Designing a nanobody against an Actinomycetes sulfurtransferase

Target, an Actinomycetes sulfurtransferase (possibly one domain of it): MGVNYMVVAMDPTQQMIDAEAFLQAAQRRWPGCQAVVEDPATHISDATVVSPPDAPPFSVIHFPDNRFITTDAHPQVAAEIAAWIRSLHPDPSLVLWYTDEGFTGHTVLTPGITPTQIDHQWVDHRDHDPYTEYPQYVY

Starting nanobody, numbered sequentially along its chain: QLQLVESGGGLVQAGGSLRLSCTASGSPSAMGWFRQGPGKEREFVAVINIAIGITYYVDSVKGRFTISRDNAKNTLYLQMNSLKSEDTAVYYCAALVLGPNSRDYWGKGTRVTVSS

The two are predicted to dock like this:
């Protein structure tokens, strides 16, 4: 059906913000969102944000190792979410990628990147094999 | 509805190895293994992101357990090496499906018993 998107900390020694900070940031960004701490006994993820009822519907899901945040948002909103996630991480050495669940391409999320730049800087994996070009991150 | 079928559980001596399998009937965003030991709450063991194949483990199994998948067969594996008595549990396969009602799906579990 639709394609899901994610932001990933590609260096295994690095992490994004934790679940608590993620939920607090989401509540500031989307007043009226539903922010849920997931039960670790019953959920793979540890935190879920559901868009406010008066916004286009989407979810943003955070995972326990602080390396993945996924969304089912429409592509334009997904790029906005990715830019927002990058903005929460001031450390320029943190390597964040925006990608889709098919791993068909990616954009490197540099500090200050905009949603338009995320679209325009998309690297198509049909043309650039990530397993050859980025062996330090994907194997 | 996504369905998950685990197999591969059994009785094994401490220090031994066992491989669990889980076949999924759909297209999850992430899959993982949980376990529930006697008298304990269910706990996370390992997860794999389906798109990238990046994995995450609870500390107590790092270096001993390996999660992997075969996307062509829609099958998740857990290779368990250097088994300890504290690894005795019912192991559950789990899958996350993203969508309007994102949902975790669970298998019925497969029993692993590690004897000393």
């Amino acid at each position: 059906m639709g394609v899901n998107y994610m932001v990933v900390a590609m260096d295994p020694t690095q992490q994004m913000i934790d679940a608590e900070a993620f939920l607090q940031a989401a509540q500031r960004r989307w007043p009226g969102c539903q922010a849920v701490v997931e039960d670790p006994a019953t959920h793979i993820s540890d935190a879920t944000v559901v868009s406010p009822p008066d916004a286009p519907p989407f979810s943003v899901i955070h995972f326990p190792d602080n390396r993945f945040i996924t969304t089912d948002a429409h592509p334009q909103v997904a790029a906005e979410i990715a830019a927002w996630i990058r903005s929460l991480h001031p450390d320029p050495s943190l390597v964040l990628w925006y990608t889709d669940e098919g791993f068909t391409g990616h954009t490197v999320l540099t500090p200050g990147i905009t949603p338009t730049q995320i679209d325009h800087q998309w690297v198509d994996h049909r043309d650039h094999d990530p397993y050859t070009e980025y062996p330090q991150y994907v194997y | 509805q996504l369905q998950l079928v685990e197999s591969g559980g059994g009785l094994v001596q401490a220090g031994g190895s066992l491989r669990l399998s889980c076949t999924a009937s759909g297209s999850p965003s992430a899959m993982g293994w949980f376990r529930q030991g006697p008298g304990k709450e269910r706990e996370f063991v390992a997860v794999i992101n389906i798109a990238i194949g990046i994995t995450y483990y609870v500390d107590s199994v790092k270096g001993r357990f390996t999660i992997s998948r075969d996307n062509a067969k829609n099958t998740l594996y857990l290779q368990m090496n250097s088994l300890k008595s504290e690894d005795t549990a019912v192991y559950y396969c789990a899958a996350l499906v993203l969508g309007p009602n994102s949902r975790d799906y669970w298998g019925k579990g497969t029993r692993v018993t590690v004897s000393s």

Every structure and binding effect described here is predicted by computation, not measured.

1. Problem. Binder Ala95 grazes target Ile44, while binder Asp104 rests on the target's His43 and hydrogen-bonds to its Ile44 backbone. State how A95Y/D104A alters the interaction. Solution. The predicted interaction is greatly diminished, and the starting design stays. No reliable bound structure emerges, so the cause could be the deleted hydrogen-bonding group, tyrosine's bulk, or both.

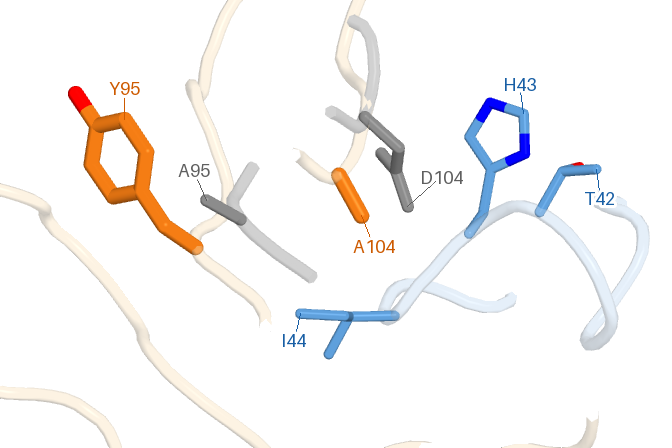
A95Y/D104A beside target Thr42, His43 and Ile44, with old side chains gray, new ones orange and target residues blue. Throughout, dashed lines are the polar contacts of just the one model drawn; only those that persist from model to model count as bonds in the text.

2. Problem. Binder Ala94 lies against target Ile44. Would A94R hurt the binder's grip? Solution. Yes, it is predicted to weaken binding severely and is dropped. Arginine keeps the contact and hydrogen-bonds to the target's Thr42 backbone, but binder Asp104 loses its bond to the target's Ile44 backbone. The long, positive side chain may disturb that more useful bond.

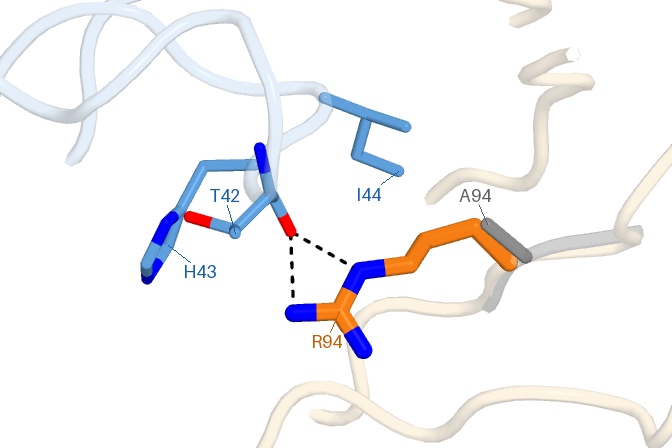
A94R with target Thr42, His43 and Ile44.

3. Problem. Binder Ser29 hydrogen-bonds to target Glu101. Is S29K predicted to be the better binder? Solution. No, it is predicted far worse, so serine stays. The binder cannot be placed with confidence. Although lysine complements glutamate's charge, it may be too long to replace a short hydroxyl contact.

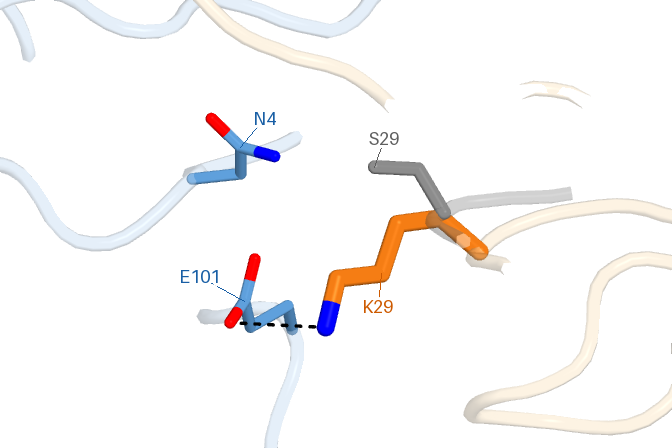
S29K with target Asn4 and Glu101.

4. Problem. Binder Leu98 nestles against the target's strand residues Asn4, Ile61 and Thr70. Does L98F favour binding or disfavour it? Solution. It strongly disfavours predicted binding and is discarded. No dependable complex results, perhaps because a rigid ring cannot fit where branched leucine does.

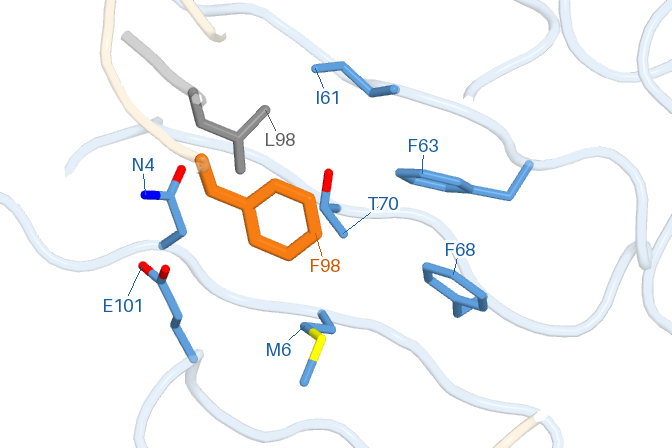
L98F amid target residues including Asn4, Ile61 and Thr70.

5. Problem. Binder Ile52 touches target Val8 and Phe103, and binder Leu98 touches target Asn4, Ile61 and Thr70. With I52W/L98Y swapped in, does the binder hold on differently? Solution. Yes, its predicted hold is far weaker, and neither replacement is kept. Its placement becomes uncertain. Design 4 suggests that a ring at position 98 is enough to explain this, leaving tryptophan's effect unknown.

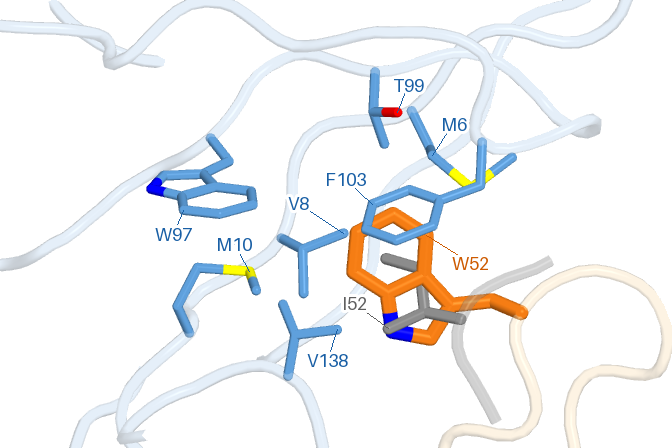
I52W amid target residues including Val8, Met10 and Phe103.

6. Problem. Binder Tyr56 leans on the target's loop residues Pro64 and Asp65. Is binding better after Y56F, or not? Solution. It is predicted to be much worse, so tyrosine stays. Phenylalanine still meets target Asp65 but loses Pro64. The hydroxyl may help seat the ring on this polar loop, though so small a contact change hardly explains the large drop.

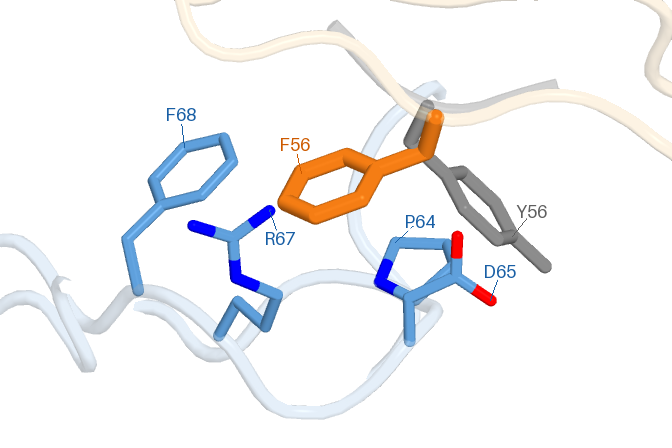
Y56F with target Pro64, Asp65, Arg67 and Phe68.

7. Problem. Binder Ala30 skims target Ile44 and Phe63, and binder Thr55 skims target Asp65. State how A30L/T55P alters the interaction. Solution. The predicted interaction is essentially unaltered, and the pair is not adopted. Leucine settles on target Phe63, while proline only brushes target Arg67. Gains and losses elsewhere may cancel: binder Ile54 reaches target Met10, for example, but binder Ile52 leaves target Val8.

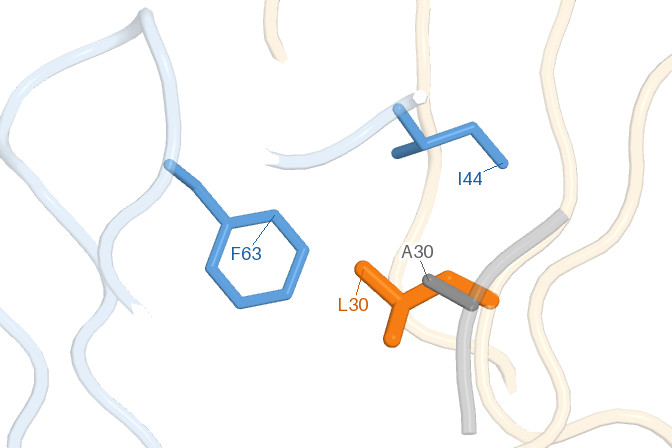
A30L with target Ile44 and Phe63.

8. Problem. Binder Gly99 makes marginal contact with target Ser59 and Asp72. Would G99S hurt the grip? Solution. No, binding is expected to hold steady, and glycine is retained. A backbone hydrogen bond links the serine to target Ser59 but apparently brings little net benefit.

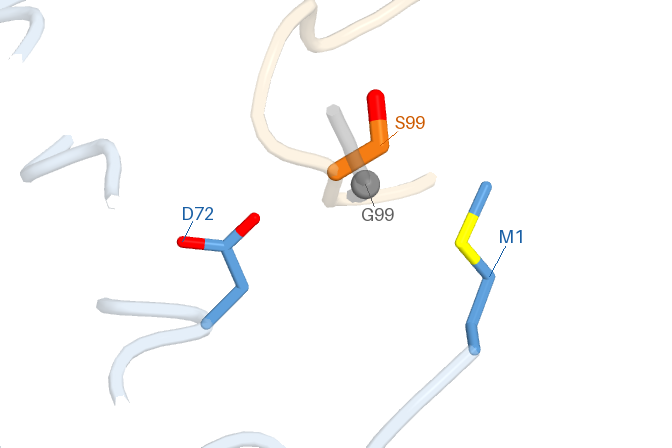
G99S with target Met1 and Asp72.

9. Problem. Binder Leu98 sits on target Asn4, Ile61 and Thr70, whereas binder Asn101 has no lasting target contact. Is L98F/N101D predicted to be the better binder? Solution. No, it is predicted far worse and is set aside. As with L98F alone, no trustworthy complex appears, suggesting that the ring is responsible and aspartate cannot compensate.

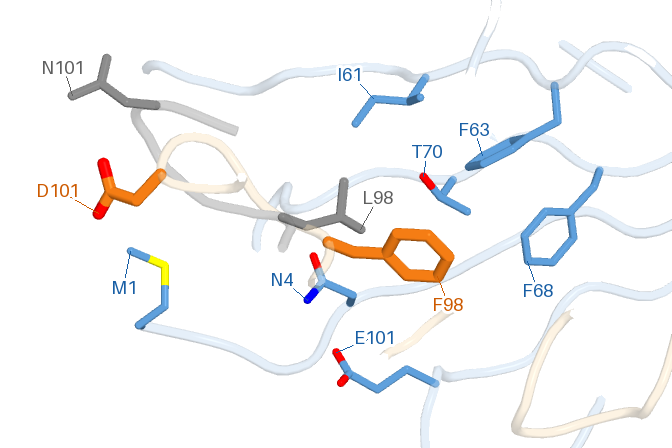
L98F/N101D with target residues including Asn4, Ile61 and Thr70.

10. Problem. Binder Asp104 touches the target's His43 and hydrogen-bonds to its Ile44 backbone. Does D104Q favour binding or disfavour it? Solution. It favours predicted binding, giving the best design so far. Glutamine hydrogen-bonds to the backbones of target Thr42 and Ile44 and lies against His43 and Ile44. Binder Leu96 also gains contact with target Ile44 as binder Ala94 loses it. The longer side chain, whose amide both donates and accepts hydrogen bonds, probably matches this loop's backbone better.

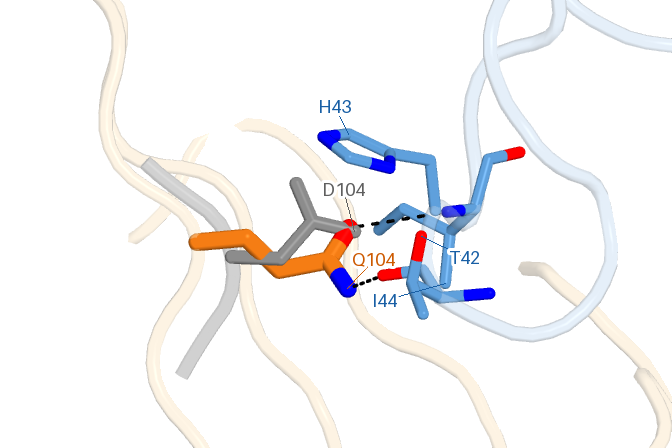
D104Q with target Thr42, His43 and Ile44.

11. Problem. Binder Leu96 now contacts target Ile44, Ile61 and Phe63, and binder Leu98 contacts target Asn4, Ile61, Thr70 and Thr71. With L96F/L98Y, does the binder hold on differently? Solution. Yes, it is predicted to lose much of its hold, so both leucines stay. The bound arrangement is unresolved. Crowding at position 98 is again plausible, and L96F cannot be judged separately.

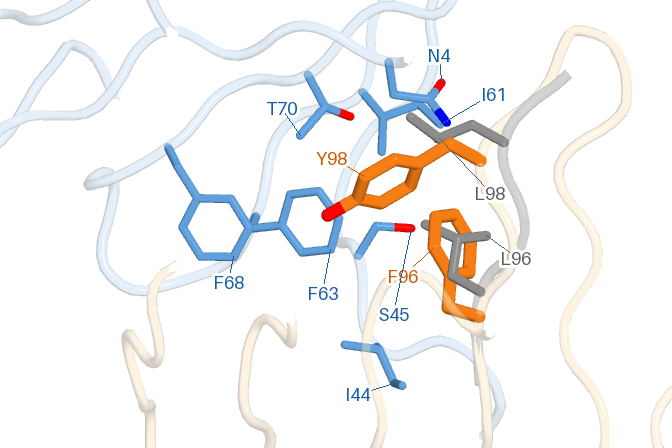
L96F/L98Y with target residues including Ile44, Ile61, Phe63 and Thr70.

12. Problem. Binder Ala30 rests on target Phe63, while binder Pro100 touches target Pro57 and has a backbone hydrogen bond with target Ser59. Is binding better after A30V/P100R, or not? Solution. It is predicted better, and the pair joins D104Q in the best design so far. Valine reaches target Ile44, Phe63 and Phe68. Arginine still touches target Pro57 and forms a salt bridge and a backbone hydrogen bond with target Asp72. Fuller hydrophobic packing and charge pairing may both help, but neither is isolated.

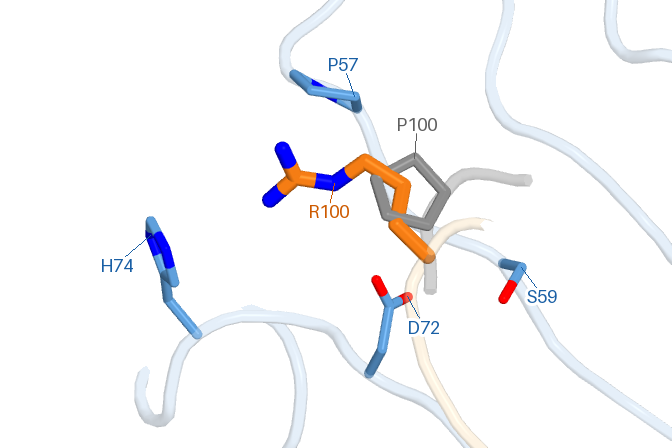
P100R with target Pro57, Ser59, Asp72 and His74.

13. Problem. Binder Ala51 only brushes target Glu101, Phe103 and Tyr131. State how A51Y alters the interaction. Solution. The predicted interaction is diminished, so alanine stays. The new tyrosine meets target Gly102 and makes a backbone hydrogen bond with target Tyr131. However, binder Asn49 leaves target Phe68, and binder Gly99 loses a backbone bond with target Ser59. Accommodating the ring may shift neighbouring contacts.

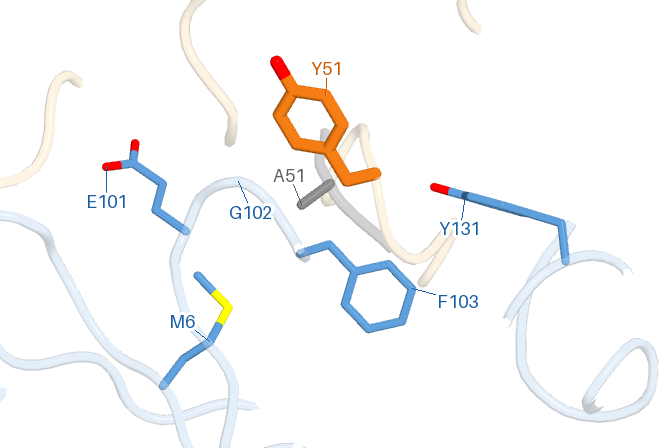
A51Y with target Met6, Glu101, Gly102, Phe103 and Tyr131.

14. Problem. Binder Ser102 grazes target Ile61, and binder Gln104 bonds to the backbones of target Thr42 and Ile44. Would S102D/Q104D hurt the grip? Solution. Yes, it is expected to weaken binding and is dropped. Binder Asp102 finds no stable partner, and binder Asp104 touches target His43 without either backbone bond. Given design 10, losing glutamine probably contributes.

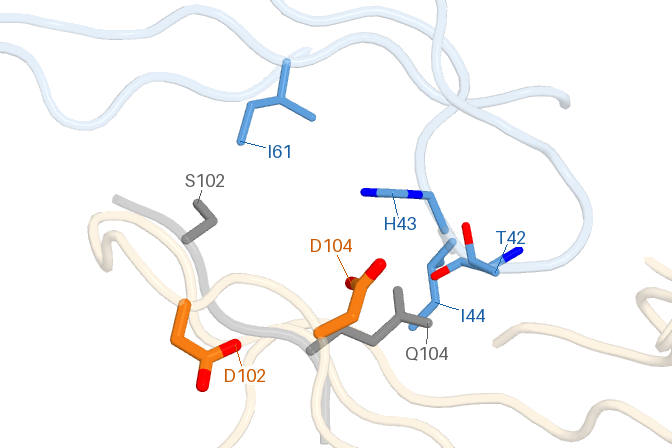
S102D/Q104D with target Thr42, His43, Ile44 and Ile61.

15. Problem. Binder Ser102 scarcely reaches target Ile61. Is S102R predicted to be the better binder? Solution. No, it is predicted comparable, and serine remains. Arginine lies along target Ile61 but forms no salt bridge, which may limit its value. Binder Gly99 merely trades its backbone bond with target Ser59 for one with target Asn4.

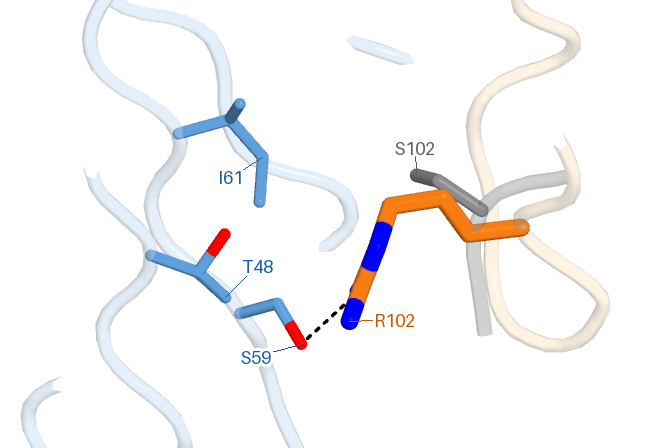
S102R with target Thr48, Ser59 and Ile61.

16. Problem. Binder Asn49 sits against target Phe68. Does N49F favour binding or disfavour it? Solution. It favours predicted binding and is kept. Phenylalanine spans the target's strand residues Met6, Phe63 and Phe68, while binder Val30 gives up the latter two. Binder Ile52 also gains target Met10 and Phe68. An aromatic ring probably suits this hydrophobic patch better than a polar amide.

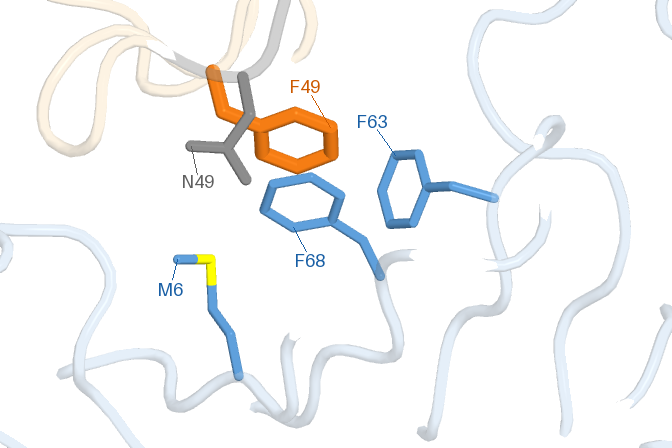
N49F with target Met6, Phe63 and Phe68.

The best design overall, A30V/N49F/P100R/D104Q, has a confidently modelled interface and is predicted to bind far better than the start: QLQLVESGGGLVQAGGSLRLSCTASGSPSVMGWFRQGPGKEREFVAVIFIAIGITYYVDSVKGRFTISRDNAKNTLYLQMNSLKSEDTAVYYCAALVLGRNSRQYWGKGTRVTVSS

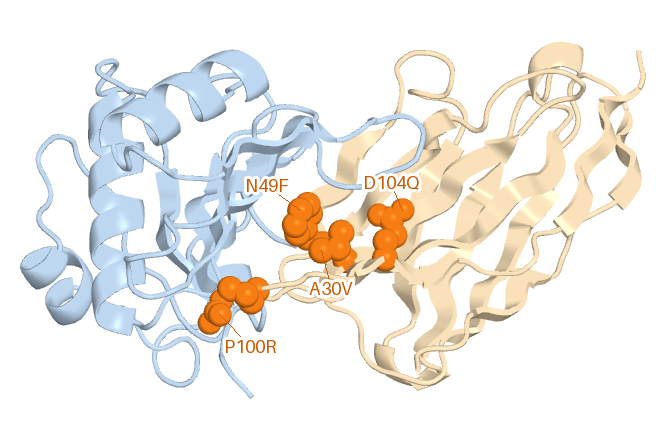
The final complex, with the target pale blue, the binder pale orange and the changed side chains as orange spheres.

The predictions favour hydrophobic cover for the target's strands: binder Phe49 on target Met6, Phe63 and Phe68, supported by binder Ile52, Ile54, Leu96 and Leu98. The target's loops appear to want well-matched polar partners, with binder Gln104 bonding to the backbones of target Thr42 and Ile44, binder Ser29 meeting target Glu101, and binder Tyr56 resting on target Pro64 and Asp65. Binder Val30, on target Ile44, and binder Arg100, paired with target Asp72, are favoured together.

The predictions argue against aromatic rings at binder position 98, tyrosine at 51, lysine at 29, arginine at 94 and removal of the hydroxyl at 56. An added contact alone, as at binder positions 99 and 102, need not improve predicted binding.